Designing an antibody against ubiquitin-related modifier 1

The target was ubiquitin-related modifier 1, a small ubiquitin-like protein, from the fungal group Pleosporineae.

Target sequence: MSDDATIPITIEFSGGLEILFANQKKYNLSLPTKDESGEPATVAFLVRYLCDHIMKDPRKELFVLDDTVRPGILVLINEADWELEGEDKYQVQKDDHIMFVSTLHGG

The binder was an antibody Fv, numbered here sequentially along each chain.

Starting sequences: VH: DVQLQESGPSLVKPSQTLSLTCSVTGDISPFSMLSWIRKFPGNRLEYMGFVVGRSITVYNPSLKSRISITRDTSKNQYYLDLNSVTTEDTATYYCANDDFDYWGQGTLVTVSA VL: DIVLTQSPATLSVTPGNSVSLSCRASQSVFEFLHWYQQKSHESPRLLIKYISESASGIPSRFSGSGSGTDFTLSINSVETEDFGMYFCQQDLFGQITFGGGTKLEIK

The two are predicted to dock like this:
């Protein structure tokens, strides 16, 4: 009933990103199927949702820069690099497993 | 439980390619992330790089021209290739998971003429 | 590159006494500092993660402290099985480096 507009997904954080999310590496989320504008939920929306509703640490710059994940964060959608799936524009699907990995960042 | 084991030749000649295998058994997360680390004589540890997902790699910049890390999901195996080795690549090589709480036993590779 | 400097290089201790091992970073690594033990002929063993969080199965006599650039591993009442090498490691932004190590010798 209350979940008419949500889909289940799995989110995973690695490379130290989990510290922004209560040191929890894996989240099972019920993601709204529509973004703030009523359009289908994309990875861009997912990133905002994580910052607004899940993140416990105020240091958003360790995760986001210029409205997307910061340089040096790898995004995997079901084991594939998100660049192969349309990056921010990928429409999130039921049972997706999306992983964020912090890697080398120029210093 | 996850178990990791390195295998490969213990002696490699200079200028050749050092090739190692990490065999993984046990429960592995959907995003199997595997790192390679080496320990030089004198106890200095160096992080070499990792592979994650289907074929995504990140390498230590000091090695990026010589290193390749790959995986074969059907065999649950991960591979390290280090090209153009010198005696300074003599080290004990380890594979480890993403949290570094599971390590292989290590394998000593000597580079010598 | 972030350099981790460990001191002392060698520390001799009588079992039952307490010791502290130092690790200094060339720049702030925030909370991204971890400690490992490596005994002779063994693989490294994770002891402490994120400055002070004990890894699974680690005896309570091991504790970590510090912040920013200065970190300490403390071993209360050293036991004979504790001798070996101890390494600090940082992974700020996924950039991984290790300290040079401290050798703990039991008198």
């Amino acid at each position: 009933m209350s979940d008419d507009a949500t889909i289940p997904i799995t989110i995973e954080f690695s490379g130290g990103l989990e510290i922004l999310f209560a040191n929890q590496k894996k989240y099972n989320l019920s993601l709204p199927t529509k973004d703030e504008s009523g359009e289908p939920a994309t990875v861009a929306f997912l990133v905002r949702y994580l910052c607004d509703h899940i993140m416990k640490d105020p240091r958003k710059e360790l995760f986001v820069l210029d409205d997307t994940v910061r340089p040096g964060i790898l995004v995997l959608i079901n084991e594939a690099d998100w660049e192969l799936e349309g990056e921010d524009k990928y429409q999130v699907q039921k049972d997706d497993h999306i992983m964020f990995v912090s890697t080398l960042h120029g210093g | 439980d996850v178990q990791l084991q390195e295998s490969g030749p213990s002696l490699v000649k200079p200028s050749q390619t050092l090739s190692l295998t990490c065999s993984v058994t046990g429960d592995i997360s959907p995003f199997s992330m595997l790192s390679w680390i080496r320990k030089f004589p004198g106890n200095r540890l160096e992080y070499m790089g990792f592979v994650v997902g289907r074929s995504i790699t990140v390498y230590n910049p000091s090695l990026k021209s010589r290193i390749s890390i790959t995986r074969d999901t059907s065999k649950n195996q991960y591979y390290l290739d280090l090209n153009s080795v010198t005696t300074e690549d003599t080290a004990t090589y380890y594979c480890a998971n993403d949290d570094f709480d599971y390590w292989g036993q290590g394998t000593l590779v000597t580079v010598s003429a | 590159d972030i350099v981790l400097t460990q001191s002392p290089a060698t520390l001799s201790v009588t079992p039952g006494n307490s010791v502290s091992l130092s690790c200094r970073a060339s720049q702030s690594v925030f909370e991204f500092l971890h400690w490992y033990q490596q005994k002779s002929h063994e693989s490294p063993r994770l002891l402490i993660k994120y400055i002070s969080e004990s890894a699974s199965g680690i005896p309570s006599r091991f504790s970590g402290s510090g912040s920013g650039t200065d970190f300490t591993l403390s071993i209360n009442s050293v036991e004979t099985e504790d001798f070996g090498m101890y390494f600090c490691q940082q992974d700020l932004f996924g950039q991984i480096t290790f300290g040079g190590g401290t050798k703990l010798e039991i008198k």

The target's site combined hydrophobic strand residues (Leu74, Leu76, Met99, Val101), helical Ile19 and Leu62, and loops carrying Lys25, Glu79 and Leu104. Below, binder residues are labelled heavy-chain or light-chain, and all others are the target's. Structures and shifts in binding were computed, and none was checked by experiment.

The first variant changed heavy-chain Val58 to Glu and light-chain Phe30 to Ile, and predicted affinity was about the same. The glutamate lay against Thr103 as the valine had, while the isoleucine, like the phenylalanine, only grazed Arg59 and now also Leu62. The starting design was kept.

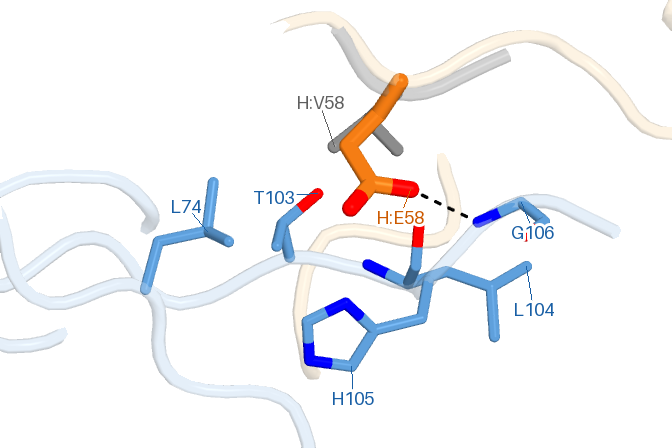
Heavy-chain Val58 to Glu near Leu74 and Thr103, with the old side chain gray, the new one orange and the target's residues blue. These views use one predicted model apiece and draw its polar contacts as dashes; the text counts only contacts that most of the models share.

Changing light-chain Phe93 to Tyr left predicted affinity essentially unchanged. The tyrosine kept the contact with Leu62 and the backbone hydrogen bond to Leu104, and traded His105 for contacts with Arg70 and Leu104. Either ring seemed to serve, and phenylalanine stayed.

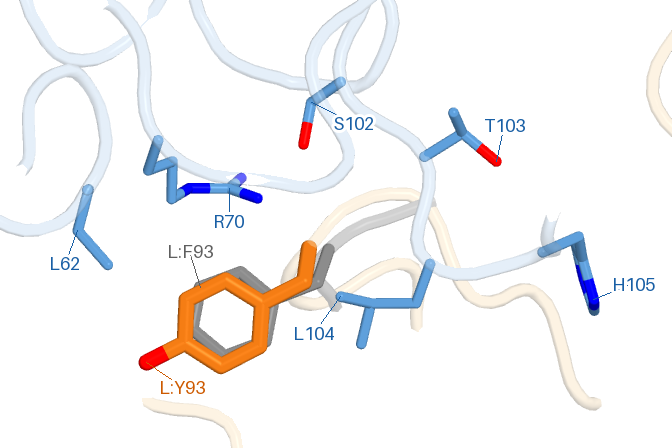
Light-chain Phe93 to Tyr among Leu62, Arg70 and Leu104.

With heavy-chain Arg54 to Tyr and light-chain Gly94 to Ser, predicted affinity was higher. The tyrosine retained the arginine's backbone hydrogen bond to Glu79 and also rested against Glu79 and Ala80. Where glycine had only skimmed the target, serine hydrogen-bonded to the Ser102 backbone and touched Thr103. Either edit could have helped, and both entered the best design so far.

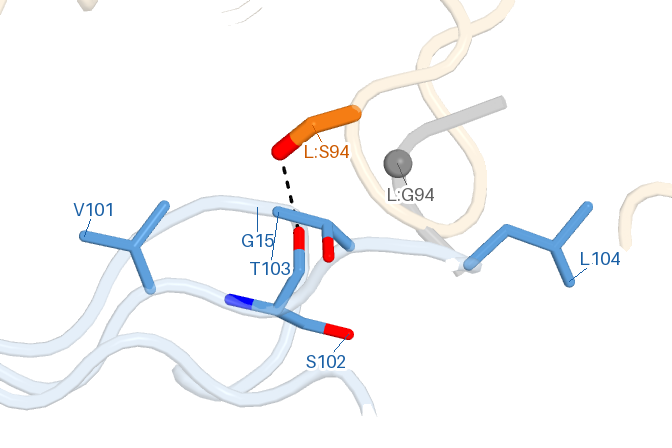
Light-chain Gly94 to Ser beside Ser102 and Thr103.

Heavy-chain Phe31 to Lys, together with heavy-chain Asp99 to Gly, gave much lower predicted affinity. The phenylalanine had covered Leu76, Asn78, Glu79, His97 and Met99, whereas lysine reached only His97. Glycine gave up the salt bridge to Lys25. Lost hydrophobic burial and lost charge pairing were both plausible causes, and the pair was discarded.

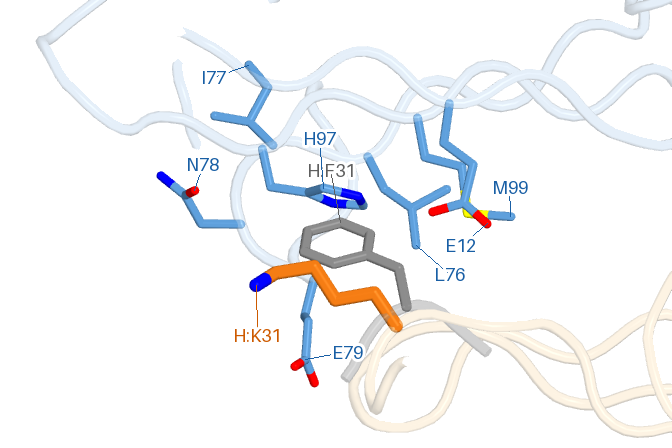
Heavy-chain Phe31 to Lys near Leu76, His97 and Met99.

Predicted affinity was far lower for heavy-chain Tyr54 to Asp with light-chain Phe93 to Leu. The aspartate kept the backbone bond but lost Ala80 and brought a negative charge beside Glu79, whose salt bridge with heavy-chain Arg71 disappeared. The leucine lost Leu62 and the backbone bond to Leu104, and only brushed its neighbours. Either loss might have dominated, and neither edit was kept.

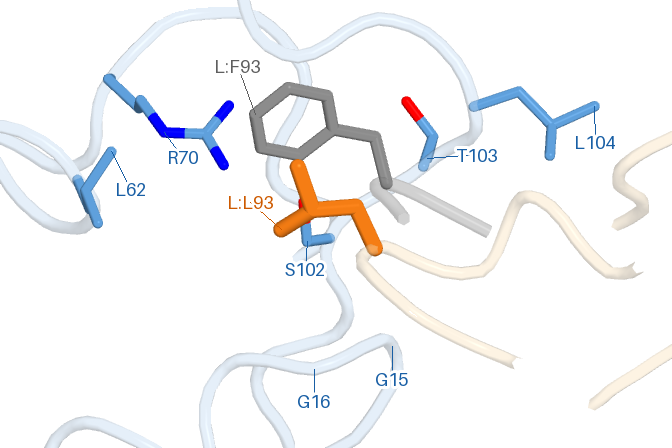
Light-chain Phe93 to Leu near Leu62, Arg70 and Leu104.

For heavy-chain Ser32 to His, predicted affinity was higher. Serine had made no lasting contact, while histidine nestled against Glu79 and His97 and hydrogen-bonded to both. Its ring, able to donate and accept hydrogen bonds, apparently suited this polar patch, even though heavy-chain Phe31 gave up Asn78, Glu79 and His97. This became the best design so far.

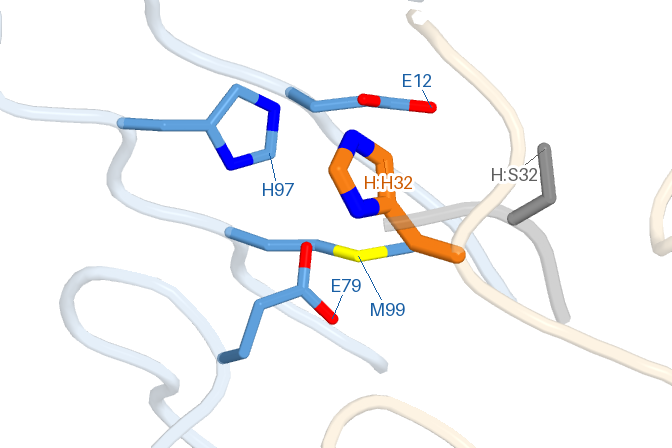
Heavy-chain Ser32 to His beside Glu79 and His97.

A variant combining heavy-chain Val58 to Thr and light-chain Gln95 to Ala had lower predicted affinity. Threonine stayed at the fringe of Leu74 and Thr103, and alanine still touched Leu104 as glutamine had. The contacts did not explain the drop, and both edits were set aside.

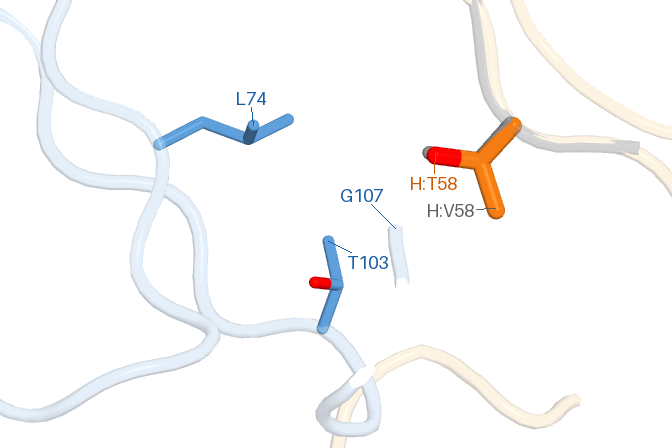
Heavy-chain Val58 to Thr near Leu74 and Thr103.

Changing heavy-chain Asp99 to Pro resulted in lower predicted affinity. Proline still lay against Lys25 but could not form the salt bridge, and heavy-chain His32 lost its hydrogen bond to Glu79. As with glycine earlier, the missing negative charge probably mattered, although proline also constrains a loop. Aspartate stayed.

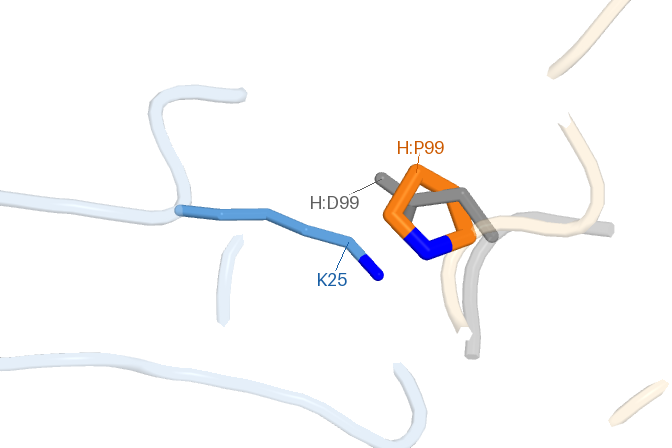
Heavy-chain Asp99 to Pro beside Lys25.

Predicted affinity was lower when heavy-chain His32 went back to Ser and heavy-chain Tyr54 back to Arg. The serine lost the hydrogen bonds to Glu79 and His97, and the arginine held Glu79 but not Ala80. This agreed with the histidine's earlier benefit without isolating the tyrosine's part. Neither reversal was adopted.

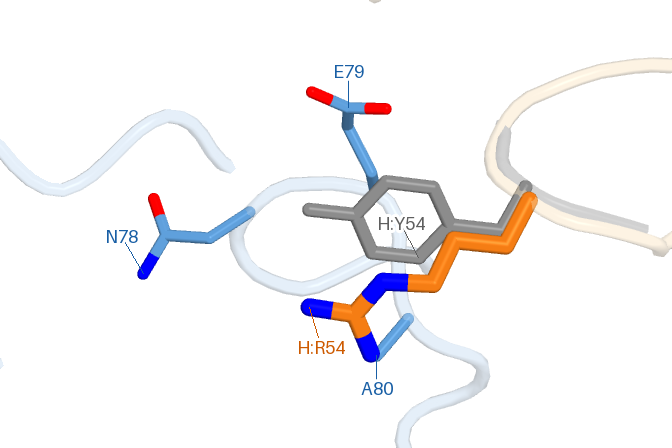
Heavy-chain Tyr54 to Arg beside Glu79 and Ala80.

Heavy-chain Val52 to Trp gave far lower predicted affinity. Valine had fitted against Leu76 and Met99, but with tryptophan the complex could not be modelled reliably, so its contacts were unknown. The large ring may simply have lacked room, and valine was retained.

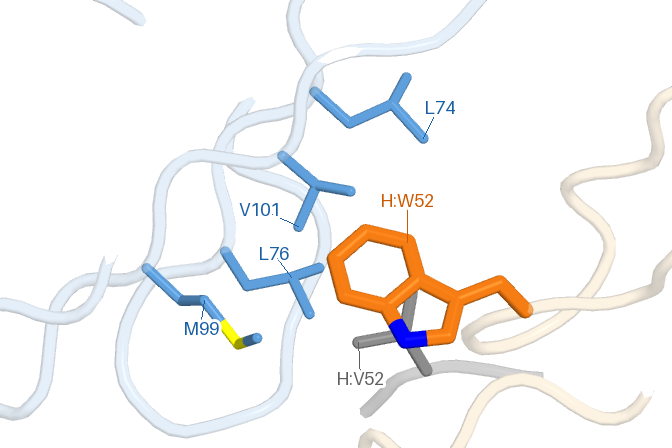
Heavy-chain Val52 to Trp near Leu76, Met99 and Val101.

Pairing heavy-chain His32 to Arg with heavy-chain Val52 to Phe led to much lower predicted affinity. Arginine touched Glu79 but made neither of the histidine's hydrogen bonds. Phenylalanine kept Leu76 and Met99 and reached Val101, which heavy-chain Met33 then lost. Crowding would fit the tryptophan result, though the arginine could also have been responsible. Both edits were dropped.

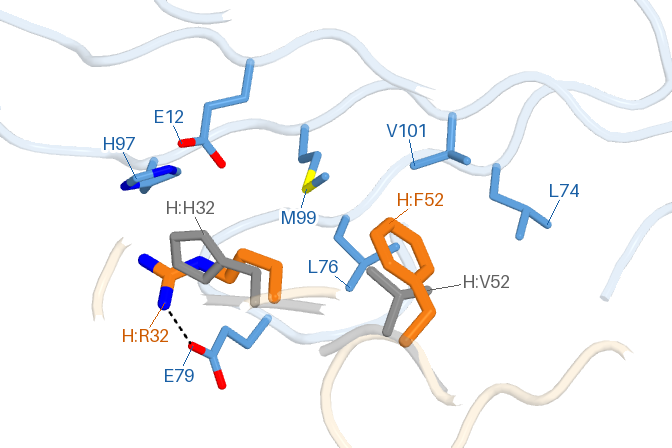
Heavy-chain His32 to Arg and Val52 to Phe near Leu76, Glu79, His97 and Met99.

With light-chain Phe32 to Leu, predicted affinity was higher. Leucine met Gly16 and Ile19 just as phenylalanine had, so its own contacts did not explain the gain. The smaller side chain may have let the chain settle differently, since light-chain Ser94 gained a backbone-to-backbone hydrogen bond with Ser102. Although light-chain Asp91 came close to the like-charged Glu18 and heavy-chain Ile56 lost Leu74, this became the best design so far.

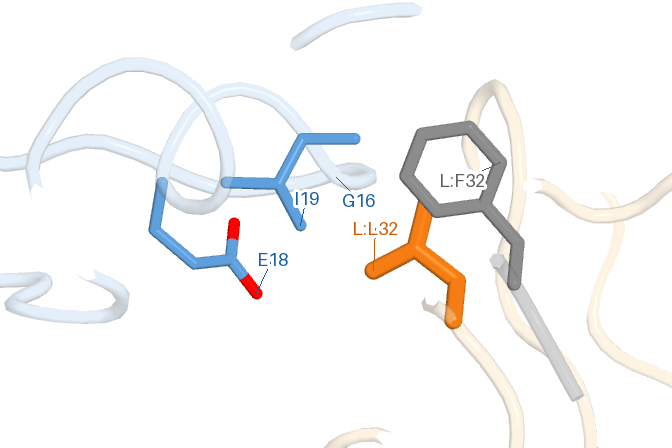
Light-chain Phe32 to Leu beside Gly16 and Ile19.

Predicted affinity hardly moved with heavy-chain Pro30 to His and heavy-chain Tyr54 to Lys. Histidine hydrogen-bonded to Lys26, which proline had only grazed, while lysine held Glu79 but lost Ala80. The effects may have cancelled, or both may have been small. Neither edit was carried forward.

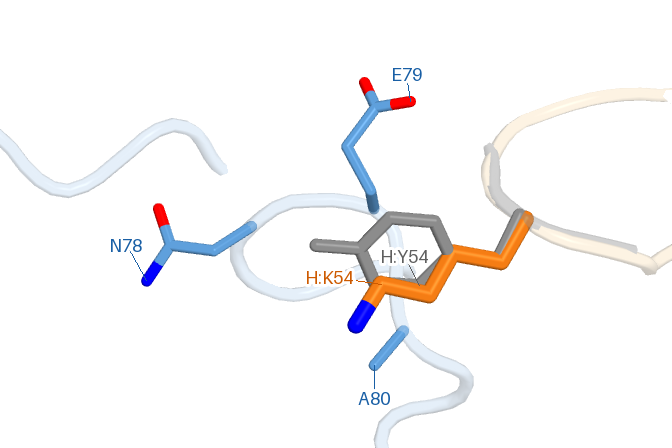
Heavy-chain Tyr54 to Lys beside Glu79 and Ala80.

Light-chain Ser94 to Asp produced lower predicted affinity. The aspartate hydrogen-bonded to Ser14 and the Gly15 backbone in place of Ser102, and light-chain Phe93 lost Leu62. The new bonds apparently did not repay these losses or the cost of drawing a charge out of water, so serine stayed.

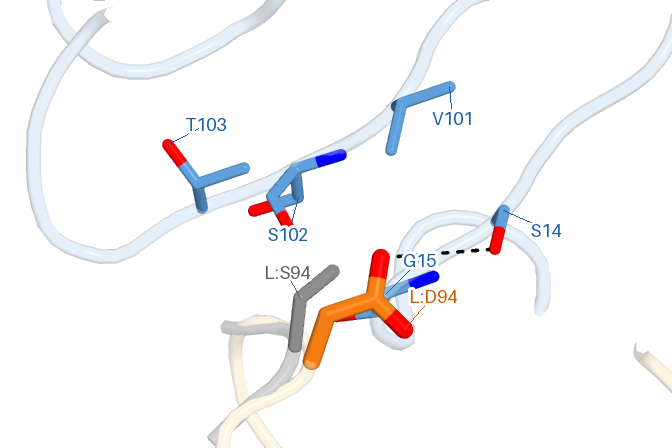
Light-chain Ser94 to Asp among Ser14, Gly15 and Ser102.

For heavy-chain His32 to Asn with light-chain Tyr50 to Lys, predicted affinity was lower. Asparagine lost the histidine's hydrogen bonds and scarcely reached Glu79. Lysine replaced the tyrosine's hydrogen bond to Glu18 with a salt bridge but lost Ile19, and light-chain Glu53 lost its bond to Asn23. The edits' effects could not be separated, and neither was kept.

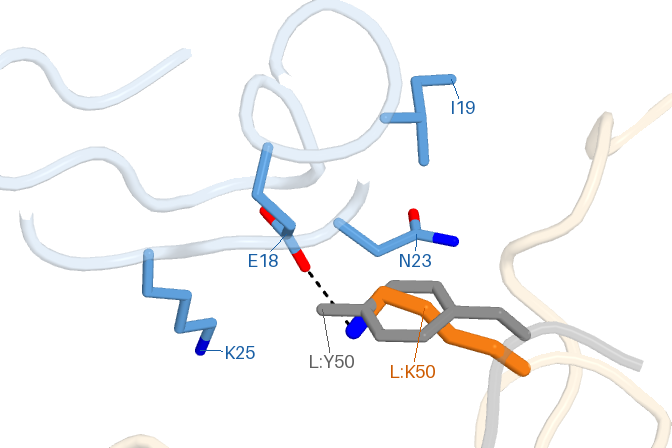
Light-chain Tyr50 to Lys near Glu18, Ile19 and Asn23.

The best design overall carried heavy-chain Ser32 to His and Arg54 to Tyr, and light-chain Phe32 to Leu and Gly94 to Ser. Its predicted affinity was far higher than that of the starting design, and its interface was modelled with confidence.

Final sequences: VH: DVQLQESGPSLVKPSQTLSLTCSVTGDISPFHMLSWIRKFPGNRLEYMGFVVGYSITVYNPSLKSRISITRDTSKNQYYLDLNSVTTEDTATYYCANDDFDYWGQGTLVTVSA VL: DIVLTQSPATLSVTPGNSVSLSCRASQSVFELLHWYQQKSHESPRLLIKYISESASGIPSRFSGSGSGTDFTLSINSVETEDFGMYFCQQDLFSQITFGGGTKLEIK

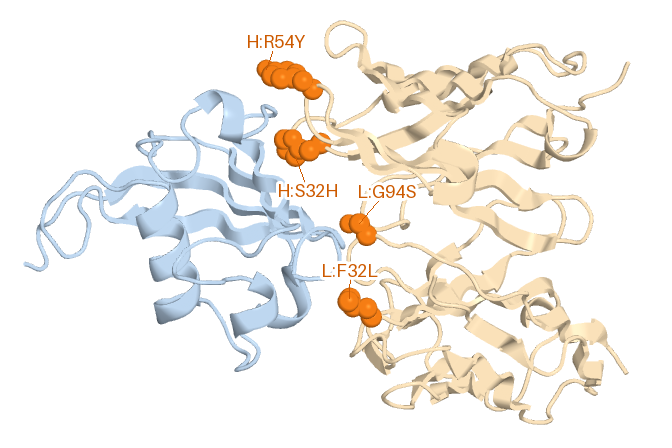
The whole final complex, with the target pale blue, the binder pale orange and the side chains that differ from the start as orange spheres.

For this target, the predictions favored compact hydrophobic side chains at heavy-chain 52, against Leu76 and Met99, and at light-chain 32, against Gly16 and Ile19. They favored histidine at heavy-chain 32 for hydrogen bonds to Glu79 and His97, aspartate at heavy-chain 99 opposite Lys25, and a small, neutral serine at light-chain 94 beside the Ser102 backbone. Light-chain 93 accepted either phenylalanine or tyrosine near Leu62 and Leu104.

Evidence for heavy-chain Phe31 and Tyr54 and light-chain Tyr50 and Gln95 came only from paired edits, and position 54 kept its backbone bond to Glu79 with every side chain tried. The predictions argued against bulky rings at heavy-chain 52, removing the charge at heavy-chain 99, an acid at light-chain 94 and, less certainly, an acid next to Glu79.